Shaping a minibinder to a phosphoesterase surface

How can a small protein cover greasy side chains without stranding the polar groups beside them? That is the problem posed by this site on a phosphoesterase from the Microgenomates group, where aromatic rings and prolines lie among amides, acids and exposed backbone. Nothing here is measured: the structures are predicted, and each effect on binding is a model's judgment of the interface.

The target sequence is: MKVLVISDTHGNINMIRHVLGFAKSQNMEAIFHCGDFSTAQDVSEVLRAGLPLYAITGNADEARYNDIWNLLTSNSATACAPDILEFTLDGKKIVMVHQPGKVREQIASGEYDAVFHGHLHLGARVEYYDQTLVVNPGALGNTTKPSFAVYDTVTNSAELIEIPL

The starting design, an 88-residue minibinder, is: MFFFFPDMKSSDLSKSQRKFLKIFLRRLAKVLREQGLTADAAFVESLLKKKDRSAEEFKALREAYKKLAPSGLAYAVAMSAYREYKSQ

The predicted pose of the binder on its target:
Amino acid sequence: MKVLVISDTHGNINMIRHVLGFAKSQNMEAIFHCGDFSTAQDVSEVLRAGLPLYAITGNADEARYNDIWNLLTSNSATACAPDILEFTLDGKKIVMVHQPGKVREQIASGEYDAVFHGHLHLGARVEYYDQTLVVNPGALGNTTKPSFAVYDTVTNSAELIEIPL
Amino acid sequence: MFFFFPDMKSSDLSKSQRKFLKIFLRRLAKVLREQGLTADAAFVESLLKKKDRSAEEFKALREAYKKLAPSGLAYAVAMSAYREYKSQ
Repeated sequence: MKVLVISDTHGNINMIRHVLGFAKSQNMEAIFHCGDFSTAQDVSEVLRAGLPLYAITGNADEARYNDIWNLLTSNSATACAPDILEFTLDGKKIVMVHQPGKVREQIASGEYDAVFHGHLHLGARVEYYDQTLVVNPGALGNTTKPSFAVYDTVTNSAELIEIPL
Repeated sequence: MFFFFPDMKSSDLSKSQRKFLKIFLRRLAKVLREQGLTADAAFVESLLKKKDRSAEEFKALREAYKKLAPSGLAYAVAMSAYREYKSQ
């Protein structure tokens, strides 16, 4: 399946809408959000796609944790955690975190097929550490270089897509 | 760790996820009972006694949990369970 991978949206609703339009045009089947929504509106906007959502919270969510958490947990098609989310999707073992330093052991272990993170707005990357895919989709808000990723569960690969300003 | 996977059943949970779930269910039942939601508390307590839970039971658990959202206690329960899990 094809998955939209976004992070660090920081209240940029127009950018969220832009990438959700792209996901719809490409018939994507799920969304990963690697944290730092910053507002409840970010969450509600992502949920309007009507796709399964896998999400974590980041540091910028702290001021609105209650509202953000309540929206994330109100939807039966949403899997979420406050710090580290581990799950299996289409036979791939995945871990999602906001800060990449928290999963150094998971990357080194070879236990996971893919690791998704955020936090580093200018640190967008698609890399392999041994057999483990590591993706930072980059930020959609609070950045001069907005980007997102498309993850393919069949090939365990991702494509980084920069959005022209 | 995780919260509320769609169509998840207990047999799909890792050892660490099962450990977290027990902590979460215990703390959730306590708060539900303190809030006077005794039927919901009894339901959550019944889940603690099970080895495996169905996808339908996880959906019902999510509905019971959501009743704490207006009071702000939903987040407090999740964070207290997470902090207890991390301390072990």

Each mutant is made from the best design so far and compared with it, and its changes carry forward only if it comes out ahead. Changes always refer to the binder.

What does A64S, in helix 3, do to binding? The predicted effect is neutral. Neither alanine nor serine makes steady contact with the target here, so the added hydroxyl has no partner across the interface.

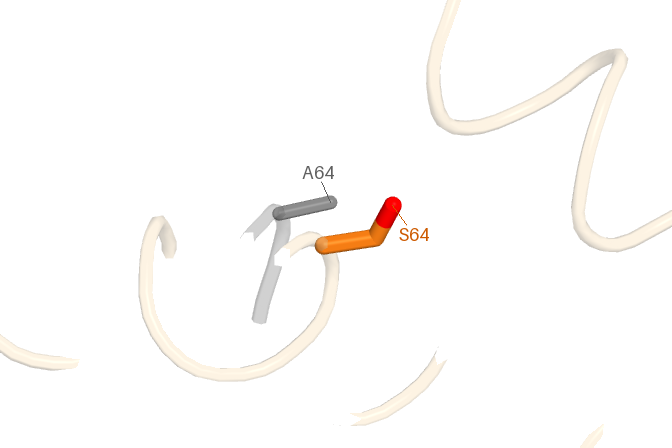
Close-up of A64S, with the old side chain gray and the new one orange; target residues, blue in these close-ups, are too distant to appear here. Each close-up shows one of several predicted models, with close polar atoms joined by dashes; only those that persist from model to model count as bonds in the text.

How does Y65K, in the same helix, fare? Predicted affinity is far lower. The binder's Y65 hydrogen-bonds to target W69 and packs against target T73, whereas with lysine the model cannot place the binder reliably. A flexible, charged chain is probably a poor substitute for a rigid ring with a polar tip.

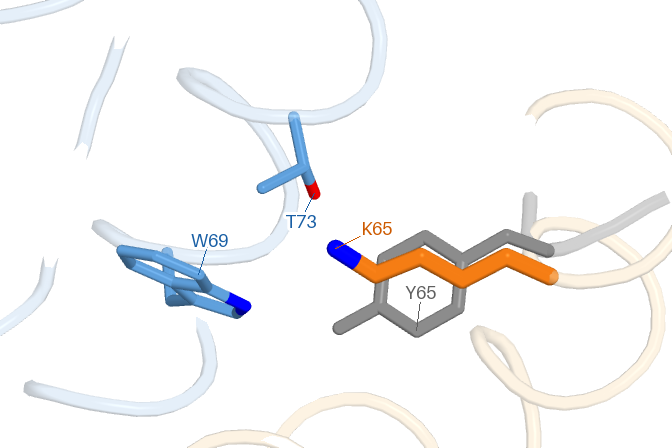
Close-up of Y65K with target W69 and T73.

What happens when K51E, in a loop, is paired with A69N in helix 3? Computed binding stays about level. Binder position 51 has no lasting contact with either charge. Asparagine at 69 repeats what alanine does, packing on target N70 and hydrogen-bonding to it through the backbone, so its amide adds no new partner.

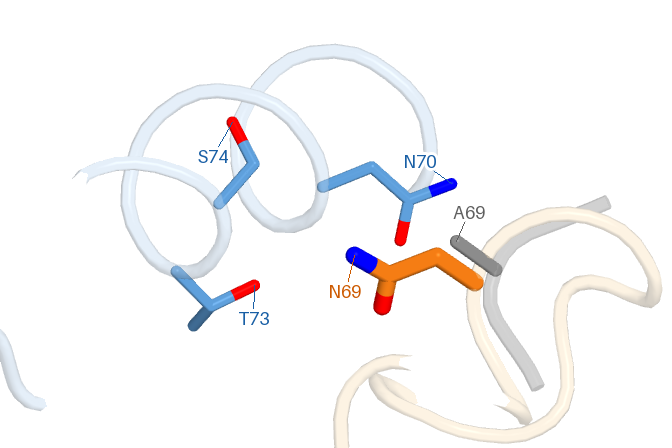
Close-up of A69N with target N70, T73 and S74.

What if A69N comes with A74G, in helix 4? Predicted affinity is essentially unchanged. The binder's N69 again keeps the contacts with target N70. Its A74 only grazes target W69 and N70, and glycine still grazes W69. Binder R62 loses its hydrogen bonds to the backbone of target T73 and N75, at no apparent cost.

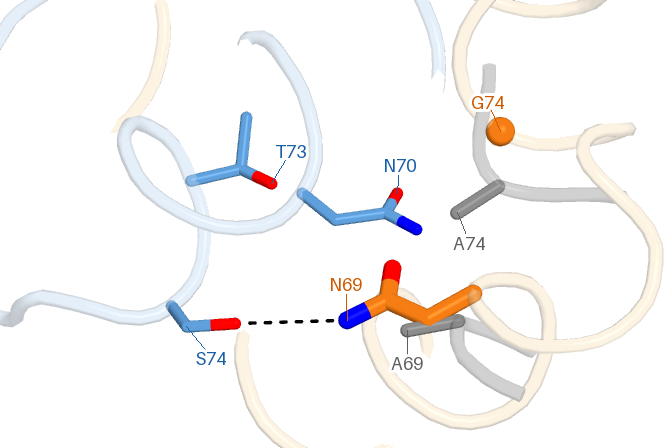
Close-up of A69N and A74G with target N70, T73 and S74.

How do Y75L and A78K, both in helix 4, affect the design? The mutant is far less likely to bind, by the model, and has no trustworthy placement. Binder Y75 ordinarily lies against target Y65, N66 and W69, and binder A78 against W69. A long, charged lysine may not fit where a methyl group meets that ring, though this pair alone cannot separate the changes.

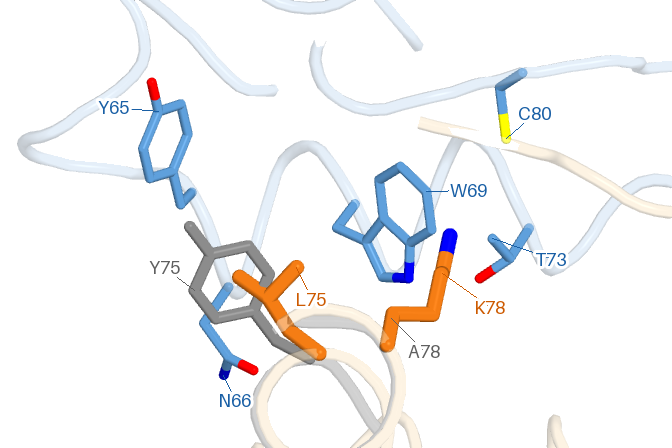
Close-up of Y75L and A78K, laid onto the earlier design's pose, with target Y65, N66, W69, T73 and C80.

Do K30E and Q35K, in helix 1, alter binding? The predicted effect is negligible. Neither position steadily touches the target before or after, which probably explains why rearranging charge there matters little. Binder R62 again lets go of the backbone at target T73 and N75.

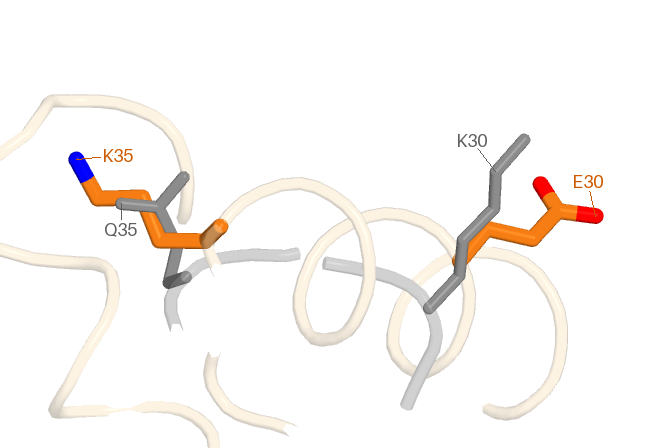
Close-up of K30E and Q35K, with no target residue near enough to draw.

What comes of P6F, in the opening loop, with R62H in helix 3? Computed binding holds roughly steady. Binder P6 packs on target A77, while phenylalanine only brushes S76. Binder R62 hydrogen-bonds to the backbone of target T73, N75 and T78; the shorter histidine keeps the T73 bond and the packing on S76.

Elsewhere, binder F5 trades target L85 and F87 for T78, binder D7 meets target S76, and binder Q17 loses its bond to the backbone of target E86. This part of the interface seems able to rearrange.

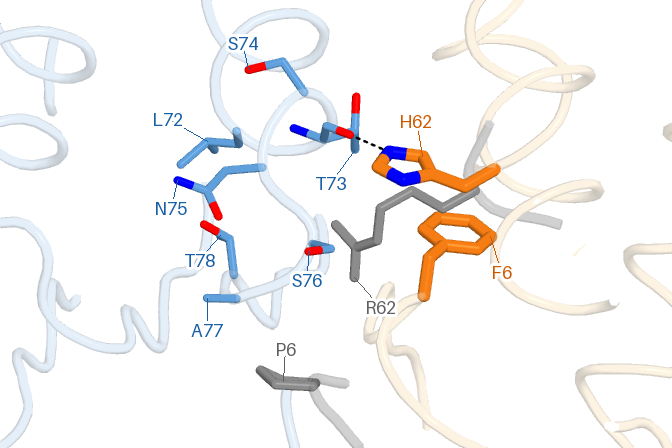
Close-up of R62H and P6F with target residues L72 through T78.

How does the design respond to F3K, in the opening loop, with K66P in helix 3? It is predicted to bind much more weakly, and no dependable complex emerges. Binder F3 normally nestles against target W69, C80 and P82, pairing backbones with C80, while binder K66 packs on target S74 and bonds to its backbone. Lysine puts charge into a nonpolar patch and proline tends to disrupt helices, so either could be responsible.

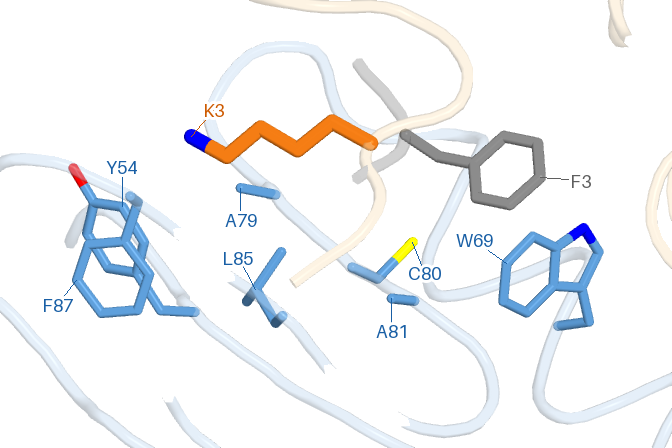
Close-up of F3K, laid onto the earlier design's pose, with target residues including W69, A79, C80 and F87.

What about R62N in helix 3 together with Y82N in helix 4? Predicted affinity is lower, and the binder's position becomes uncertain. Binder R62 reaches the target backbone around T73 to T78, and binder Y82 packs on target P82 and D83, hydrogen-bonding to the latter. Asparagine may be too short for the first role or too polar for the second.

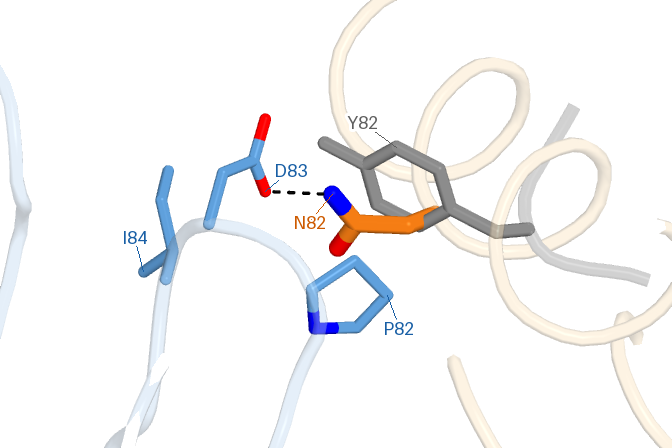
Close-up of Y82N with target P82, D83 and I84.

Where does K66F in helix 3, combined with M79D in helix 4, lead? Computed binding goes down sharply, with no settled arrangement of the chains. Phenylalanine cannot supply the side-chain hydrogen bond that binder K66 offers target S74. Aspartate replaces a methionine resting on target P82, bringing negative charge to a nonpolar contact near target D83. Both are plausible causes.

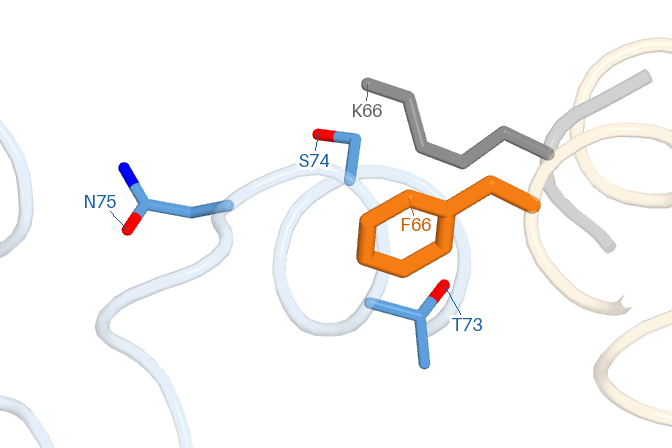
Close-up of K66F with target T73, S74 and N75.

What is the effect of F5D, in the opening loop, with A69E in helix 3? The predicted effect is negative, and the model is unsure where the binder sits. Binder F5 covers target A79, L85 and F87, a greasy surface that would hardly repay aspartate for shedding water. Glutamate also brings charge against target N70, so the loss cannot be assigned to one change.

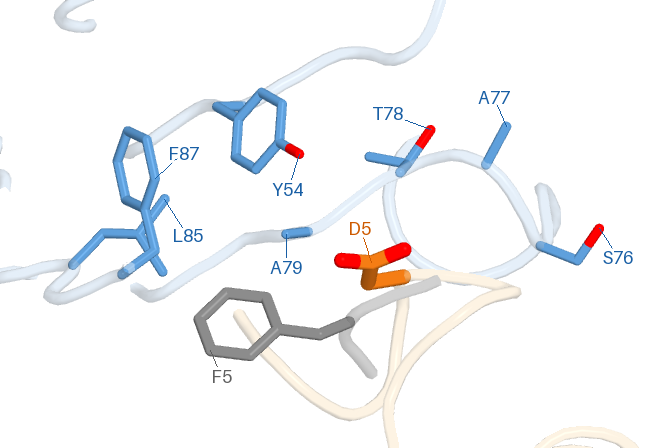
Close-up of F5D, laid onto the earlier design's pose, with target residues including A79, L85 and F87.

How does S16R, in helix 1, fare alongside Y75L in helix 4? The mutant is predicted to bind more tightly, and becomes the best design so far. Serine has no steady partner, but arginine forms salt bridges with target E86 and E111 and a hydrogen bond to target Y112. Leucine keeps the tyrosine's packing on target Y65, N66 and W69, while binder M79 gains target Y65 and binder P6 gains target Y54.

Either change may contribute. Since leucine is accommodated here, A78K becomes the likelier cause of the earlier drop with Y75L.

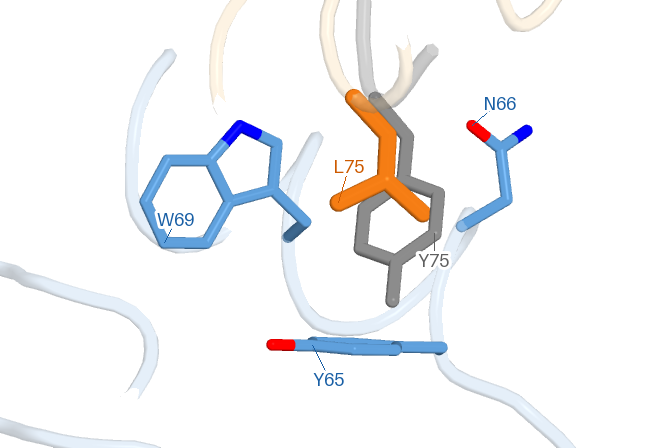
Close-up of Y75L with target Y65, N66 and W69.

What follows from D7N, in the opening loop, with Y82V in helix 4? Predicted affinity is higher, and both changes carry forward. Binder position 7 has no steady contact either way, and valine gives up the tyrosine's hold on target D83, only skimming P82. Binder P6 picks up target P52 and binder R62 packs on target N75, while binder F5 leaves target L85 and F87. These contacts do not readily explain the gain.

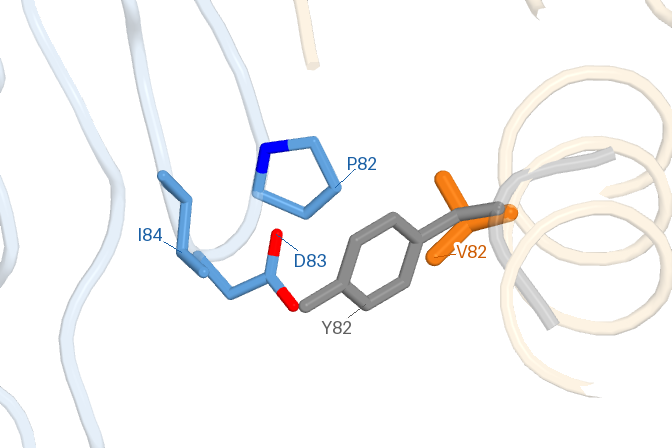
Close-up of Y82V with target P82, D83 and I84.

What does A69H, in helix 3, do on its own? Computed binding goes up greatly, making this the best design so far. Histidine retains alanine's packing and backbone hydrogen bond with target N70, adds packing on target T73 and S74, and hydrogen-bonds to T73. Its flat, polar ring seems to fill space along the target helix that alanine and asparagine leave open. The newly gained contacts with target P52 and N75 disappear, evidently without outweighing this.

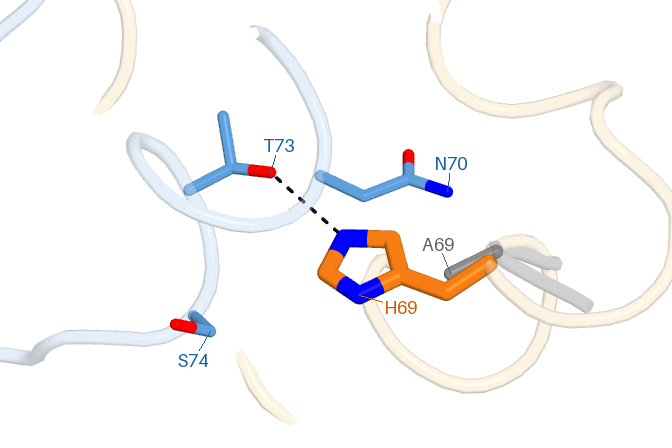
Close-up of A69H with target N70, T73 and S74.

How does Y65F, in helix 3, compare? The predicted effect is strongly negative, and the model finds no convincing way to seat the binder. Phenylalanine keeps the ring that packs on target T73 but lacks the hydroxyl. That points to the hydrogen bond with target W69 as a key interaction, consistent with the lysine result.

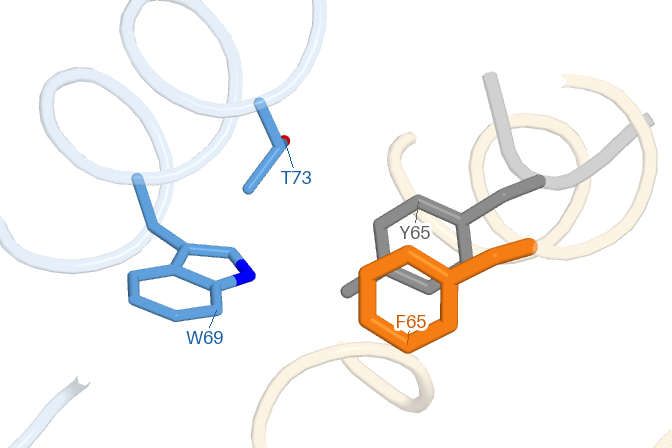
Close-up of Y65F with target W69 and T73.

What happens with R16K, in helix 1? The mutant is predicted to bind more weakly. Lysine keeps the salt bridge to target E111 but loses target E86 and Y112, although binder F5 regains target L85. Positive charge alone seems insufficient: arginine's broad guanidinium group can engage several partners at once.

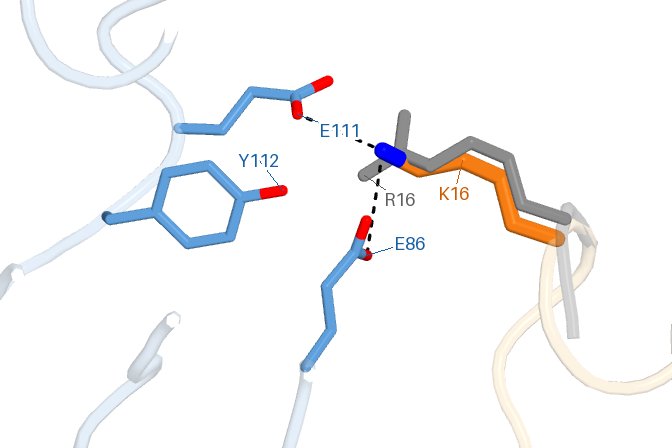
Close-up of R16K with target E86, E111 and Y112.

What do R62Y and Y65T, both in helix 3, do together? Predicted affinity falls a long way, leaving no reliable model of the complex. Tyrosine cannot reproduce arginine's spread of hydrogen bonds to the target backbone. Threonine has a hydroxyl but is probably too short to bring it to target W69. Given the other results at binder position 65, that change could suffice, though it is not isolated here.

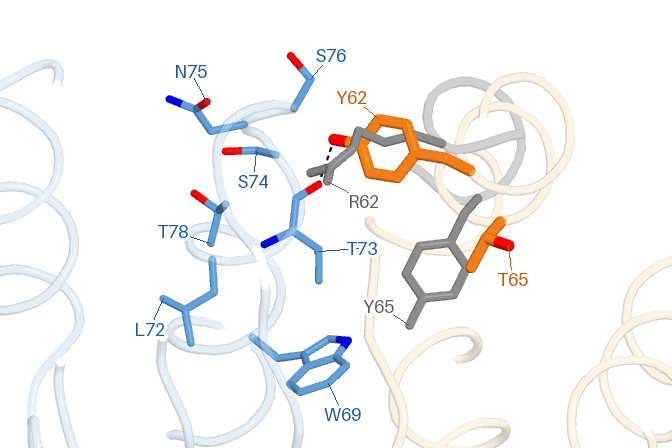
Close-up of R62Y and Y65T with target W69 and L72 through S76, plus T78.

And what does L75Y, in helix 4, do to this design? It is much less likely to bind, by the model. Tyrosine keeps target Y65 and W69 but exchanges N66 for P82. Binder F3 loses its packing on target P82 and its backbone bond with C80, and binder M79 loses target Y65, while binder F5 regains target L85. The larger ring appears to crowd its neighbors, which suggests that leucine has a benefit of its own.

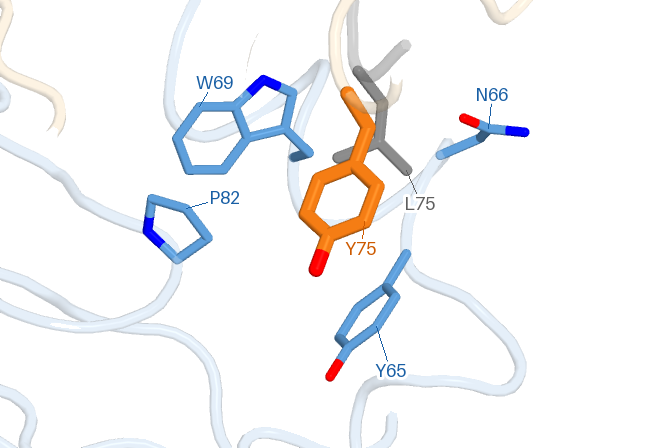
Close-up of L75Y with target Y65, N66, W69 and P82.

The best design overall carries D7N, S16R, A69H, Y75L and Y82V. Its predicted affinity is far higher than that of the starting design, and the model is confident of its interface.

Its sequence is: MFFFFPNMKSSDLSKRQRKFLKIFLRRLAKVLREQGLTADAAFVESLLKKKDRSAEEFKALREAYKKLHPSGLALAVAMSAVREYKSQ

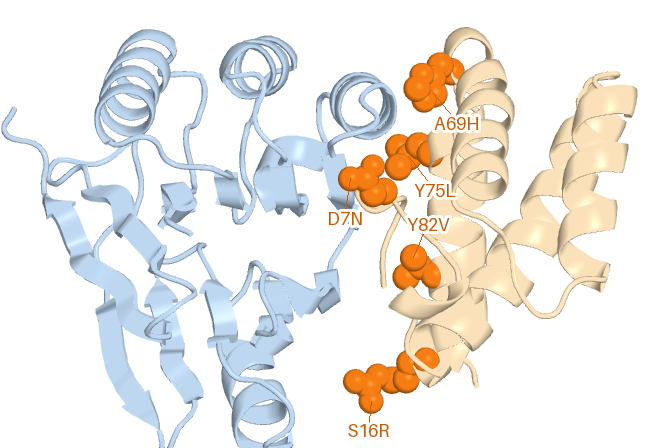
The whole final complex, with the target pale blue, the binder pale orange and the side chains that differ from the start as orange spheres.

What, then, does this target want? Along its helix from W69 to S74, the predictions favor rings that also hydrogen-bond: tyrosine at binder position 65 and histidine at 69. They favor arginine at binder position 16, facing target E86, E111 and Y112, and leucine over tyrosine at 75, against target Y65, N66 and W69.

Binder F3, F5, A78 and M79 supply nonpolar packing, while the opening loop pairs with the target backbone at A79, C80, I84 and E86. Binder R62 bonds to the target backbone too, though histidine is tolerated there alongside P6F. A small valine suffices at binder position 82, with binder K86 forming a salt bridge to target D83, albeit near the like charge of target K102.

The predictions argue against removing or shortening the reach of the hydroxyl at binder position 65, and against crowding position 75. They also disfavor charge at the nonpolar contacts and proline at binder position 66, though that evidence comes only from paired changes. The changes tried at binder positions 30, 35, 51 and 64, away from the interface, make little predicted difference.